Student: The target is a MarR family DNA-binding transcriptional regulator from Alphaproteobacteria. The site is a helical surface and the loop that ends the chain, and the binder is a two-helix minibinder of 63 residues.

Target sequence: MTPNHEAVTEESRFLSMAGYLLRRCHQIGVAIFLDECRASDLTPLQFSVLSALDGFGPMDQARIGGVAALDRTTIVVVLTKLEERGLITREPSDKDKRAKIVSITDTGRQILADVMPNVEESQRRLLGPLNVREQAQLIALLGKLAEANNRLSRAPHRLP

Starting binder: SLEAYIKYIKMRLKQYLKIADAVIKEDGGKLTEDTRKFLVEFFKNFKERAKNMLEAAKEEEKQ

Co-folded model of the target and the binder:
């Protein structure tokens, strides 16, 4: 018996689509991050914002959103949570009193330093099924797709 | 700002160098033809990403 109807259906074809695989891998990455970084009580987005402030210095909210590729609604929520924990401060700009400049605090830098080994382990676990060349290829290809299609994002990445 | 771009590129280059070193170590330190071809394409990807980010920074400064 020759099963010609084993041809992929629309439902089974979606399992091979890049978009579906990206969504699954993202969900897995978040889960591993939360597991490894539990003691810090940081989400991946909170970590990204703290890292941006630590790495690039004080920035207004729009710039943080651009660096971290977070839309305006999401960045407001993340900053509110970080401020409630004392990990950042917000101060009026000297140049424009209506604009707020966000800075990481000493407590924020300490939590970031403490969690970094756990973040690194989360990345190792996520990528662990891949050999070194496969990991390199994955990072290069994902970067290529993200940069080439950046304009299509609801939250385009921007330099600080 | 140019400082932000340079800092970003340095960070990215460190990442690429660590990966390249790991690839070479996995191959026993030999620069085989397959390893050479892989590394050439890998750093070609770095070059294109660095170029794209520089052009984006230039466009922002014009505005």
């Amino acid at each position: 018996m020759t099963p010609n109807h084993e041809a992929v259906t629309e439902e089974s074809r979606f399992l091979s689509m890049a978009g579906y695989l990206l969504r699954r891998c993202h969900q897995i990455g978040v889960a591993i991050f939360l597991d490894e970084c539990r003691a810090s009580d940081l989400t991946p987005l909170q970590f990204s914002v703290l890292s941006a402030l630590d790495g690039f210095g004080p920035m207004d909210q729009a710039r943080i959103g651009g660096v971290a590729a977070l839309d305006r609604t999401t960045i407001v929520v993340v900053l509110t949570k970080l401020e409630e924990r004392g990990l950042i401060t917000r101060e009026p700009s000297d140049k424009d009193k209506r604009a707020k400049i966000v800075s990481i605090t000493d407590t924020g830098r300490q939590i970031l330093a403490d969690v970094m080994p756990n973040v690194e382990e989360s990345q190792r676990r996520l990528l662990g099924p891949l050999n070194v060349r496969e990991q390199a290829q994955l990072i290069a290809l994902l970067g290529k797709l993200a940069e080439a299609n950046n304009r299509l994002s609801r939250a385009p990445h921007r330099l600080p | 700002s140019l400082e932000a771009y340079i800092k970003y590129i340095k960070m990215r280059l460190k990442q690429y160098l660590k990966i390249a070193d790991a690839v070479i170590k996995e191959d026993g330190g030999k620069l085989t033809e397959d390893t050479r071809k892989f590394l050439v394409e890998f750093f070609k990807n770095f070059k294109e990403r660095a170029k794209n980010m520089l052009e984006a920074a230039k466009e922002e400064e014009k505005q």

Tutor: Every structure and binding effect here is computed, not measured.

Student: The first step puts lysine in place of the binder's Asp27, which forms a salt bridge with target Arg133. Is it a worse binder afterwards?

Tutor: No, it is predicted to bind about the same, and the start remains the best design so far. Lysine sets a positive charge beside Arg133, so the salt bridge seems to contribute little.

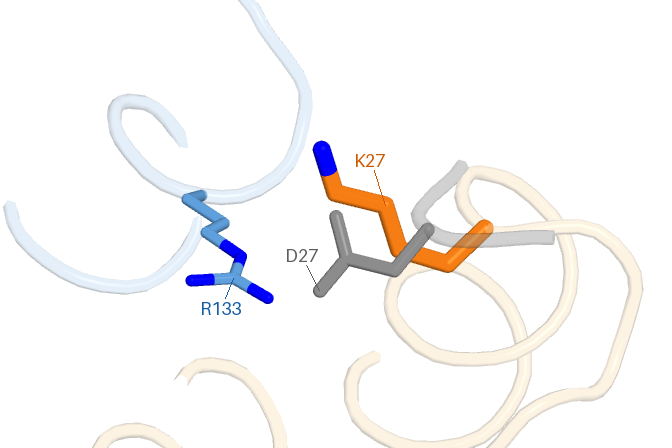
Lysine (orange) in place of Asp27 (gray), beside target Arg133 (blue). These views use one predicted model apiece and draw its polar contacts as dashes; only those that persist from model to model count as bonds in the text.

Student: Binder Val23 rests against target Val132 and Arg133, and binder Phe42 against target Ala136 and Ala140. Does aspartate in place of Val23, with tyrosine in place of Phe42, strengthen the hold?

Tutor: No, predicted binding gets weaker, and neither mutation is kept. No reliable bound arrangement emerges. A charge or a hydroxyl may be costly against these largely nonpolar surfaces, but the two effects cannot be separated.

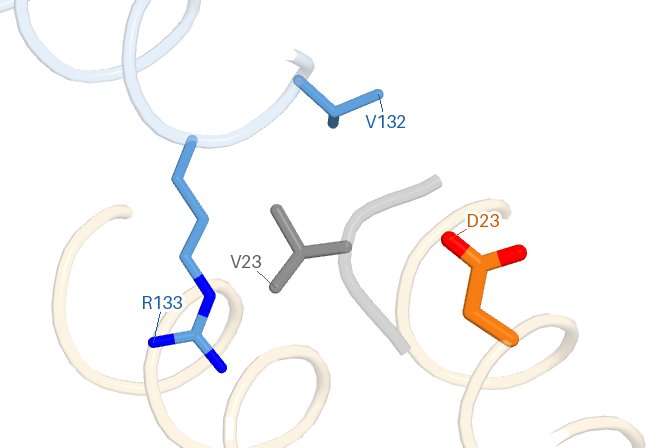
Aspartate in place of Val23, overlaid on the earlier design's pose near target Val132 and Arg133.

Student: Binder Phe38 lies against target Arg133, Ala136 and Gln137. Does tyrosine in place of both Phe38 and Phe42, the ring over the two alanines, leave binding intact?

Tutor: No, it impairs predicted binding, so both phenylalanines stay. The binder's placement becomes uncertain. Only hydroxyls are added, which suggests that at least one lacks room or a hydrogen-bond partner.

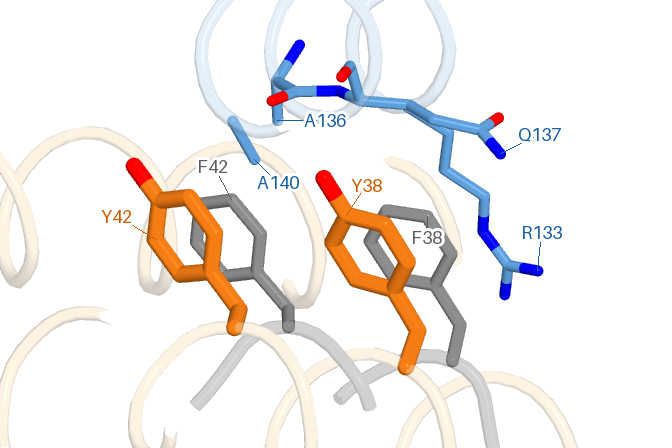
Tyrosines in place of Phe38 and Phe42, with target Arg133, Ala136, Gln137 and Ala140.

Student: Next come leucine in place of Asn52 and arginine in place of Ala56, neither of which steadily touches the target. Is the binder worse for it?

Tutor: No, it is predicted to bind better and becomes the best design so far. Leu52 meets target Glu147. Arg56 forms a salt bridge with that glutamate, lies against target Asn150 and hydrogen-bonds to target His157. The new side chains appear to span a gap, though either could supply the gain.

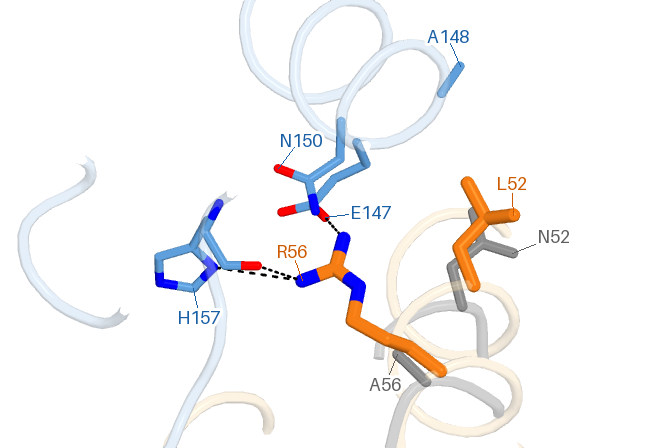
Leucine in place of Asn52 and arginine in place of Ala56, with target Glu147, Ala148, Asn150 and His157.

Student: Does asparagine in place of Phe38, the ring on target Arg133, Ala136 and Gln137, tighten that design's grip?

Tutor: No, computed binding gets much weaker, and Phe38 stays. The variant has no dependable pose. A small polar amide probably cannot replace the ring's broad nonpolar surface.

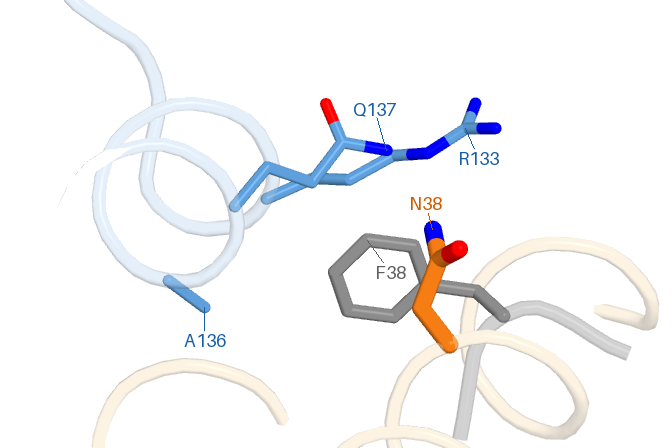
Asparagine in place of Phe38, with target Arg133, Ala136 and Gln137.

Student: Binder Tyr5 presses on target Leu159 and hydrogen-bonds to its backbone, while binder Tyr16 just grazes target Ala140. Does binding survive glutamate in place of Tyr5 and phenylalanine in place of Tyr16?

Tutor: No, predicted binding is badly impaired, and both are dropped. The binder cannot be placed with confidence. Losing the ring against Leu159 is a plausible cause, but the hydroxyl of Tyr16 may matter too.

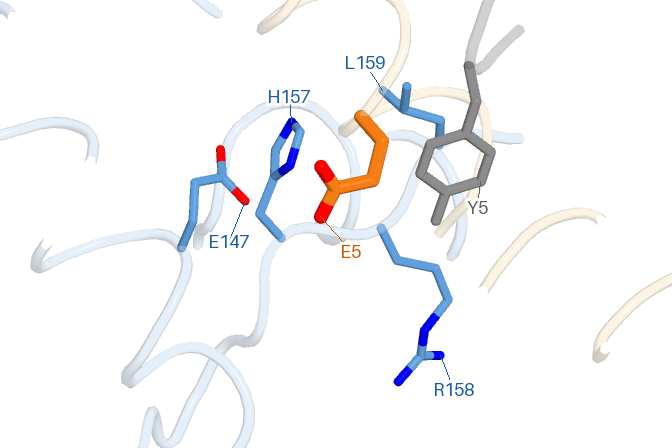
Glutamate in place of Tyr5, overlaid on the earlier design's pose near target Glu147, His157, Arg158 and Leu159.

Student: Binder Gln15 brushes target Ile139, and binder Ile19 sits on target Ala136. Is binding worse with arginine in place of Gln15 and valine in place of Ile19?

Tutor: No, it is modelled as about the same, and the pair is not adopted. Arg15 finds no steady partner, while Val19 still reaches Ala136. Binder Val23 and Phe38 lose some packing and Arg56 loses its salt bridge, so the contacts do not readily explain the tie.

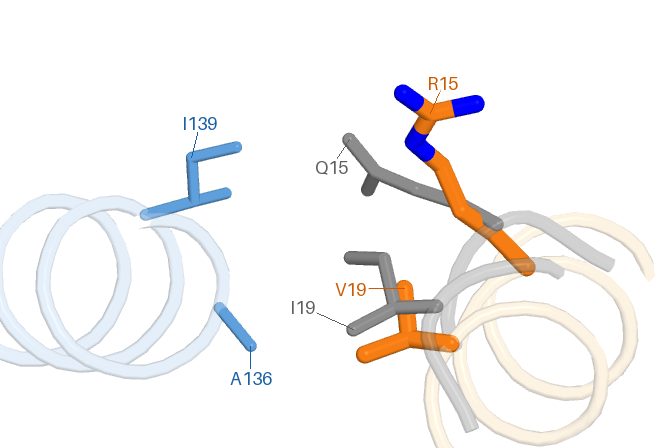
Arginine in place of Gln15 and valine in place of Ile19, with target Ala136 and Ile139.

Student: Binder Met53 now leans on target Glu147. Does isoleucine in place of Met53 strengthen the hold?

Tutor: Yes, it strengthens predicted binding and is carried forward. Ile53 touches the same glutamate, and a salt bridge appears between binder Glu48 and target Lys144. The less flexible side chain may help seat the second helix.

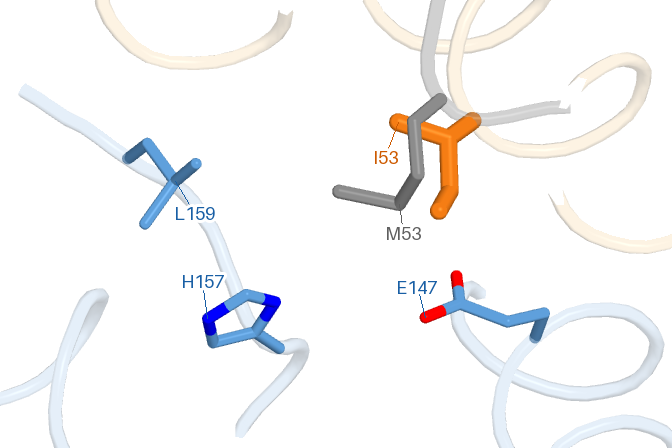
Isoleucine in place of Met53, with target Glu147, His157 and Leu159.

Student: Binder Thr35 hydrogen-bonds to target Arg133. Is binding left intact by tryptophan in place of Thr35, together with glutamine in place of Ile53 against target Glu147?

Tutor: No, it is predicted to suffer greatly, and neither is kept. There is no trustworthy pose to inspect. Tryptophan may crowd Arg133, or glutamine may give up useful nonpolar packing.

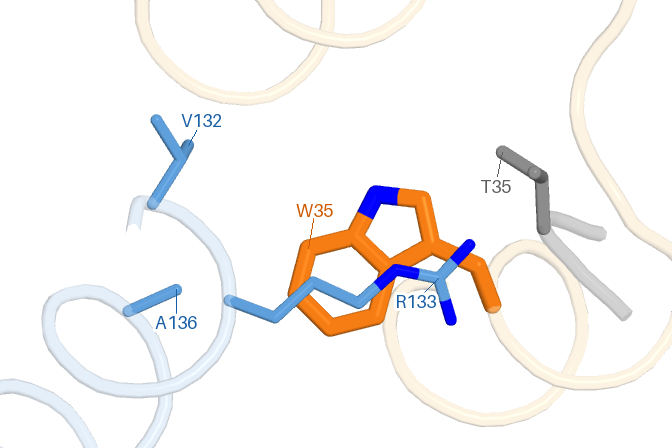
Tryptophan in place of Thr35, overlaid on the earlier design's pose near target Val132, Arg133 and Ala136.

Student: Binder Ile19 contacts target Ala136, and binder Glu60 lies along target Arg158 in a salt bridge. Is the binder worse with leucine in place of Ile19 and tyrosine in place of Glu60?

Tutor: No, it is expected to bind better, making this the best design so far. Leu19 reaches target Ile139 as well as Ala136, and Tyr60 rests on Arg158 without the charge pair. Binder Tyr16 also settles onto target Ala140, and binder Arg49 gains a salt bridge to target Glu147. A closer overall fit seems likely, though neither mutation can be credited alone.

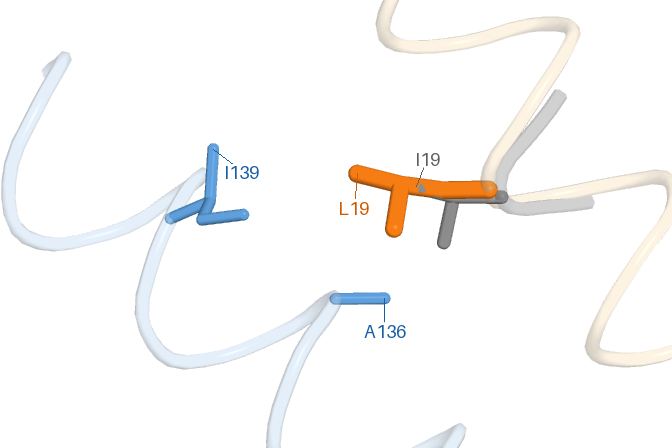
Leucine in place of Ile19, with target Ala136 and Ile139.

Student: Does tryptophan in place of Val23, which nestles against target Val132 and Arg133, give a firmer hold?

Tutor: No, predicted binding gets far weaker, so valine stays. No convincing complex forms in the model, perhaps because the indole ring is too large for this spot.

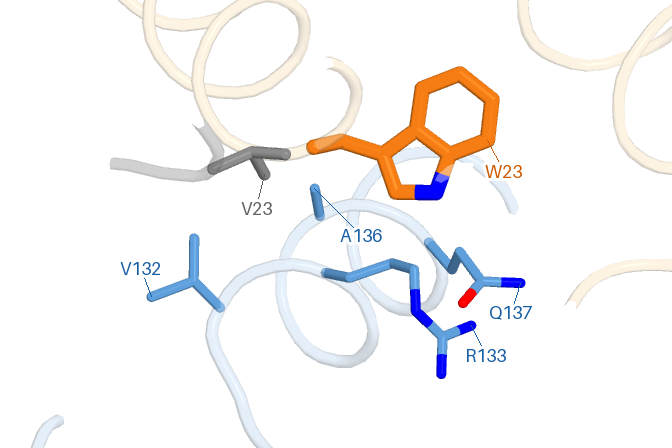
Tryptophan in place of Val23, with target Val132, Arg133, Ala136 and Gln137.

Student: Binder Arg12 has no lasting contact with the target. Does isoleucine in place of Arg12 preserve binding?

Tutor: Yes, and it improves it in the prediction, so it joins the best design so far. Ile12 only skims target Glu147, while binder Arg49 gains packing there. So light a touch explains little, and the benefit may be indirect, through the positioning of Arg49.

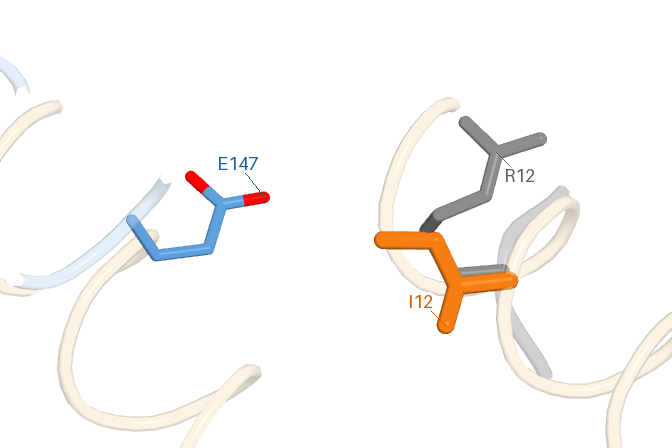
Isoleucine in place of Arg12, with target Glu147.

Student: Is the binder worse with glutamine in place of Tyr16, which now covers target Ala140?

Tutor: Yes, it is predicted to bind far worse, and Tyr16 stays. Gln16 scarcely reaches target Ile139 and Ala140. Binder Arg49 gains contact with target Lys144 but loses its salt bridge to Glu147. The ring probably both fills space and supports neighbouring contacts.

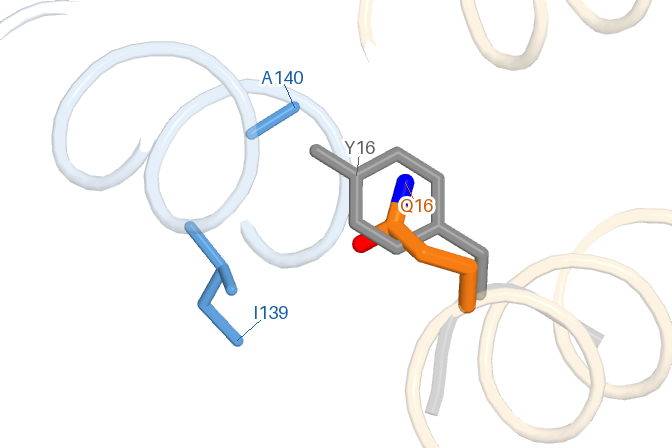
Glutamine in place of Tyr16, with target Ile139 and Ala140.

Student: Binder Arg56 pairs with target Glu147, touches Asn150 and hydrogen-bonds to His157. Does glutamate in place of Arg56 strengthen binding?

Tutor: No, computed binding stays roughly where it was, and arginine is retained. Glu56 hydrogen-bonds to target Asn150, and binder Arg49 picks up target Lys144. Either these compensate, or the arginine's contacts matter less than they appear to.

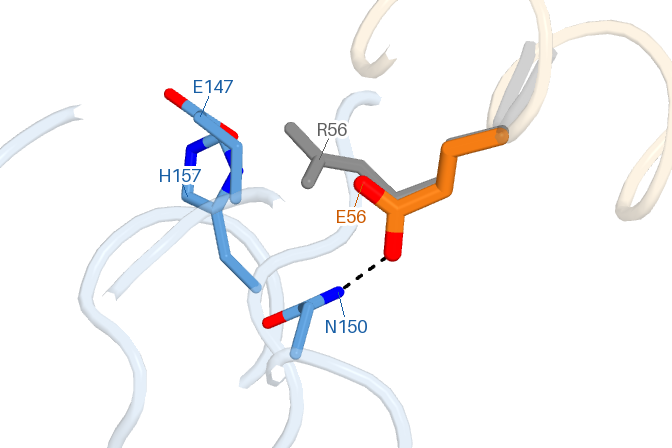
Glutamate in place of Arg56, with target Glu147, Asn150 and His157.

Student: Binder Phe42 covers target Ala136 and Ala140, and binder Leu52 meets target Glu147 and Ala148. Does leucine in place of Phe42, with methionine in place of Leu52, leave binding intact?

Tutor: Yes, predicted binding is essentially untouched, and the best design so far stands. Leu42 hardly reaches its two alanines, while Met52 keeps the old contacts and adds target Lys144. A loss and a gain may cancel.

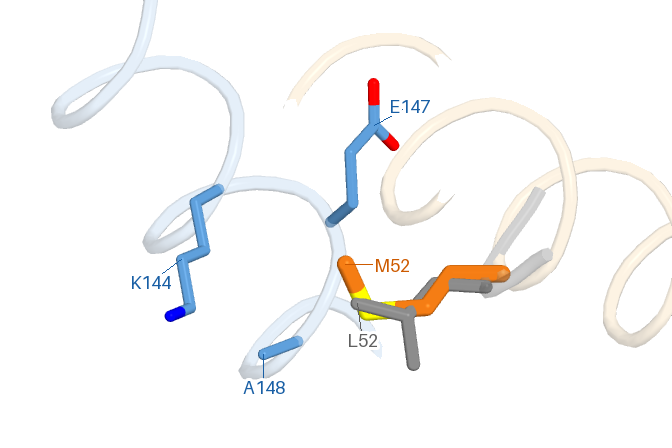
Methionine in place of Leu52, with target Lys144, Glu147 and Ala148.

Student: Does arginine in place of Val23, on target Val132 and Arg133, make a worse binder?

Tutor: Yes, it is modelled to bind worse and is set aside. Arg23 still touches target Arg133 but brings like charges together, and binder Asp27 and Thr35 lose their bonds to that residue. Repulsion probably unsettles the whole cluster.

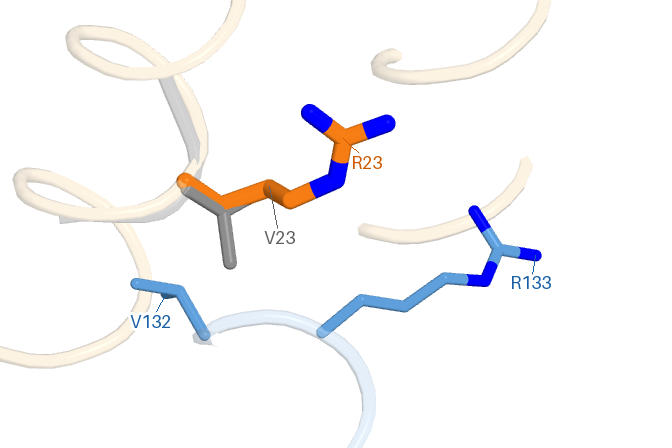
Arginine in place of Val23, with target Val132 and Arg133.

Student: Binder Arg49 lies across target Gly143 and Glu147, forming a salt bridge with the latter, which binder Ile53 also touches. Do tyrosine in place of Arg49 and arginine in place of Ile53 improve the hold?

Tutor: No, predicted binding gets much weaker, and both are dropped. Tyr49 keeps the packing and hydrogen-bonds to Glu147, while Arg53 takes up a salt bridge there and reaches target His157 and Leu159. However, binder Ser1, Tyr5 and Tyr8 lose hydrogen bonds to target Pro160, Leu159 and Glu147, respectively. The new contacts may come at the first helix's expense.

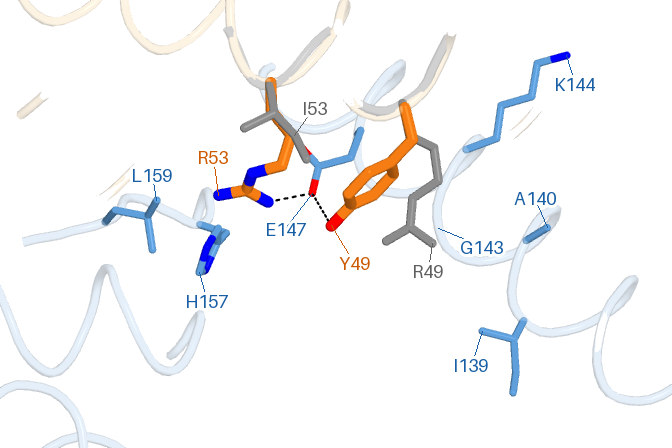
Tyrosine in place of Arg49 and arginine in place of Ile53, with target residues including Gly143, Glu147, His157 and Leu159.

Student: Does binding hold up with serine in place of Phe38, still against target Arg133, Ala136 and Gln137?

Tutor: No, it is severely impaired in the prediction, and Phe38 stays. Ser38 touches and hydrogen-bonds to Arg133 but misses the other two, and both ends of the binder lose hydrogen bonds. As with asparagine, a small polar group seems a poor substitute for the ring.

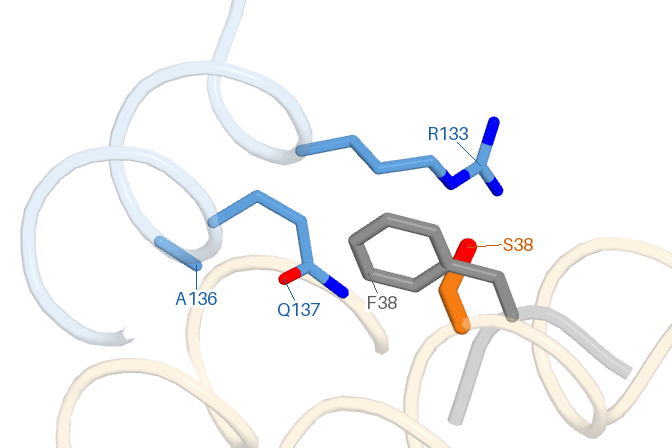
Serine in place of Phe38, with target Arg133, Ala136 and Gln137.

Student: Which design comes out best overall?

Tutor: The one carrying Ile12, Leu19, Leu52, Ile53, Arg56 and Tyr60. It is predicted to bind far better than the start, with a confidently modelled interface.

Its sequence: SLEAYIKYIKMILKQYLKLADAVIKEDGGKLTEDTRKFLVEFFKNFKERAKLILERAKEYEKQ

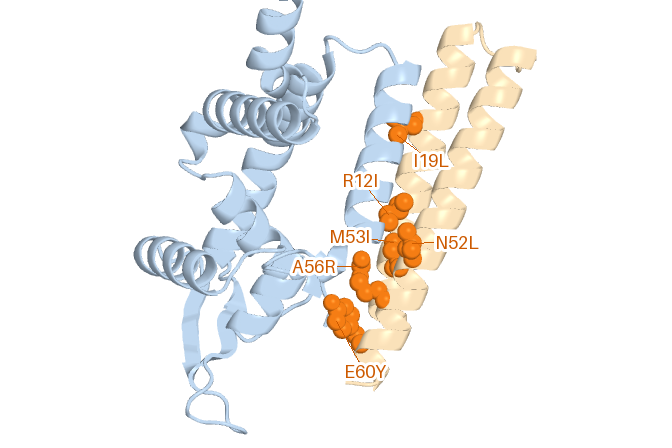
The final complex, with the target pale blue, the binder pale orange and side chains that differ from the start as orange spheres.

Student: So what does this target want from a binder?

Tutor: The predictions favor nonpolar cover over target Ala136, Ile139 and Ala140, supplied by binder Tyr16, Leu19, Phe38 and Phe42. The case for rings is clearest at 16 and 38, where smaller polar residues fare very badly. Beside target Val132 and Arg133, they favor a compact, uncharged residue at binder position 23, avoiding tryptophan and arginine.

Around target Glu147, they favor isoleucine at binder positions 12 and 53, alongside Arg49 and a nonpolar residue at 52, though those two are only changed in pairs. Charge reversal at binder position 27 or 56 makes little predicted difference, so fit seems to count for more than those salt bridges. On the target's terminal loop, the favored design keeps binder Tyr5 and Tyr8 against Leu159 and binder Tyr60 against Arg158. Adding contacts nearby at the cost of the first helix's hydrogen bonds looks like a trade to avoid.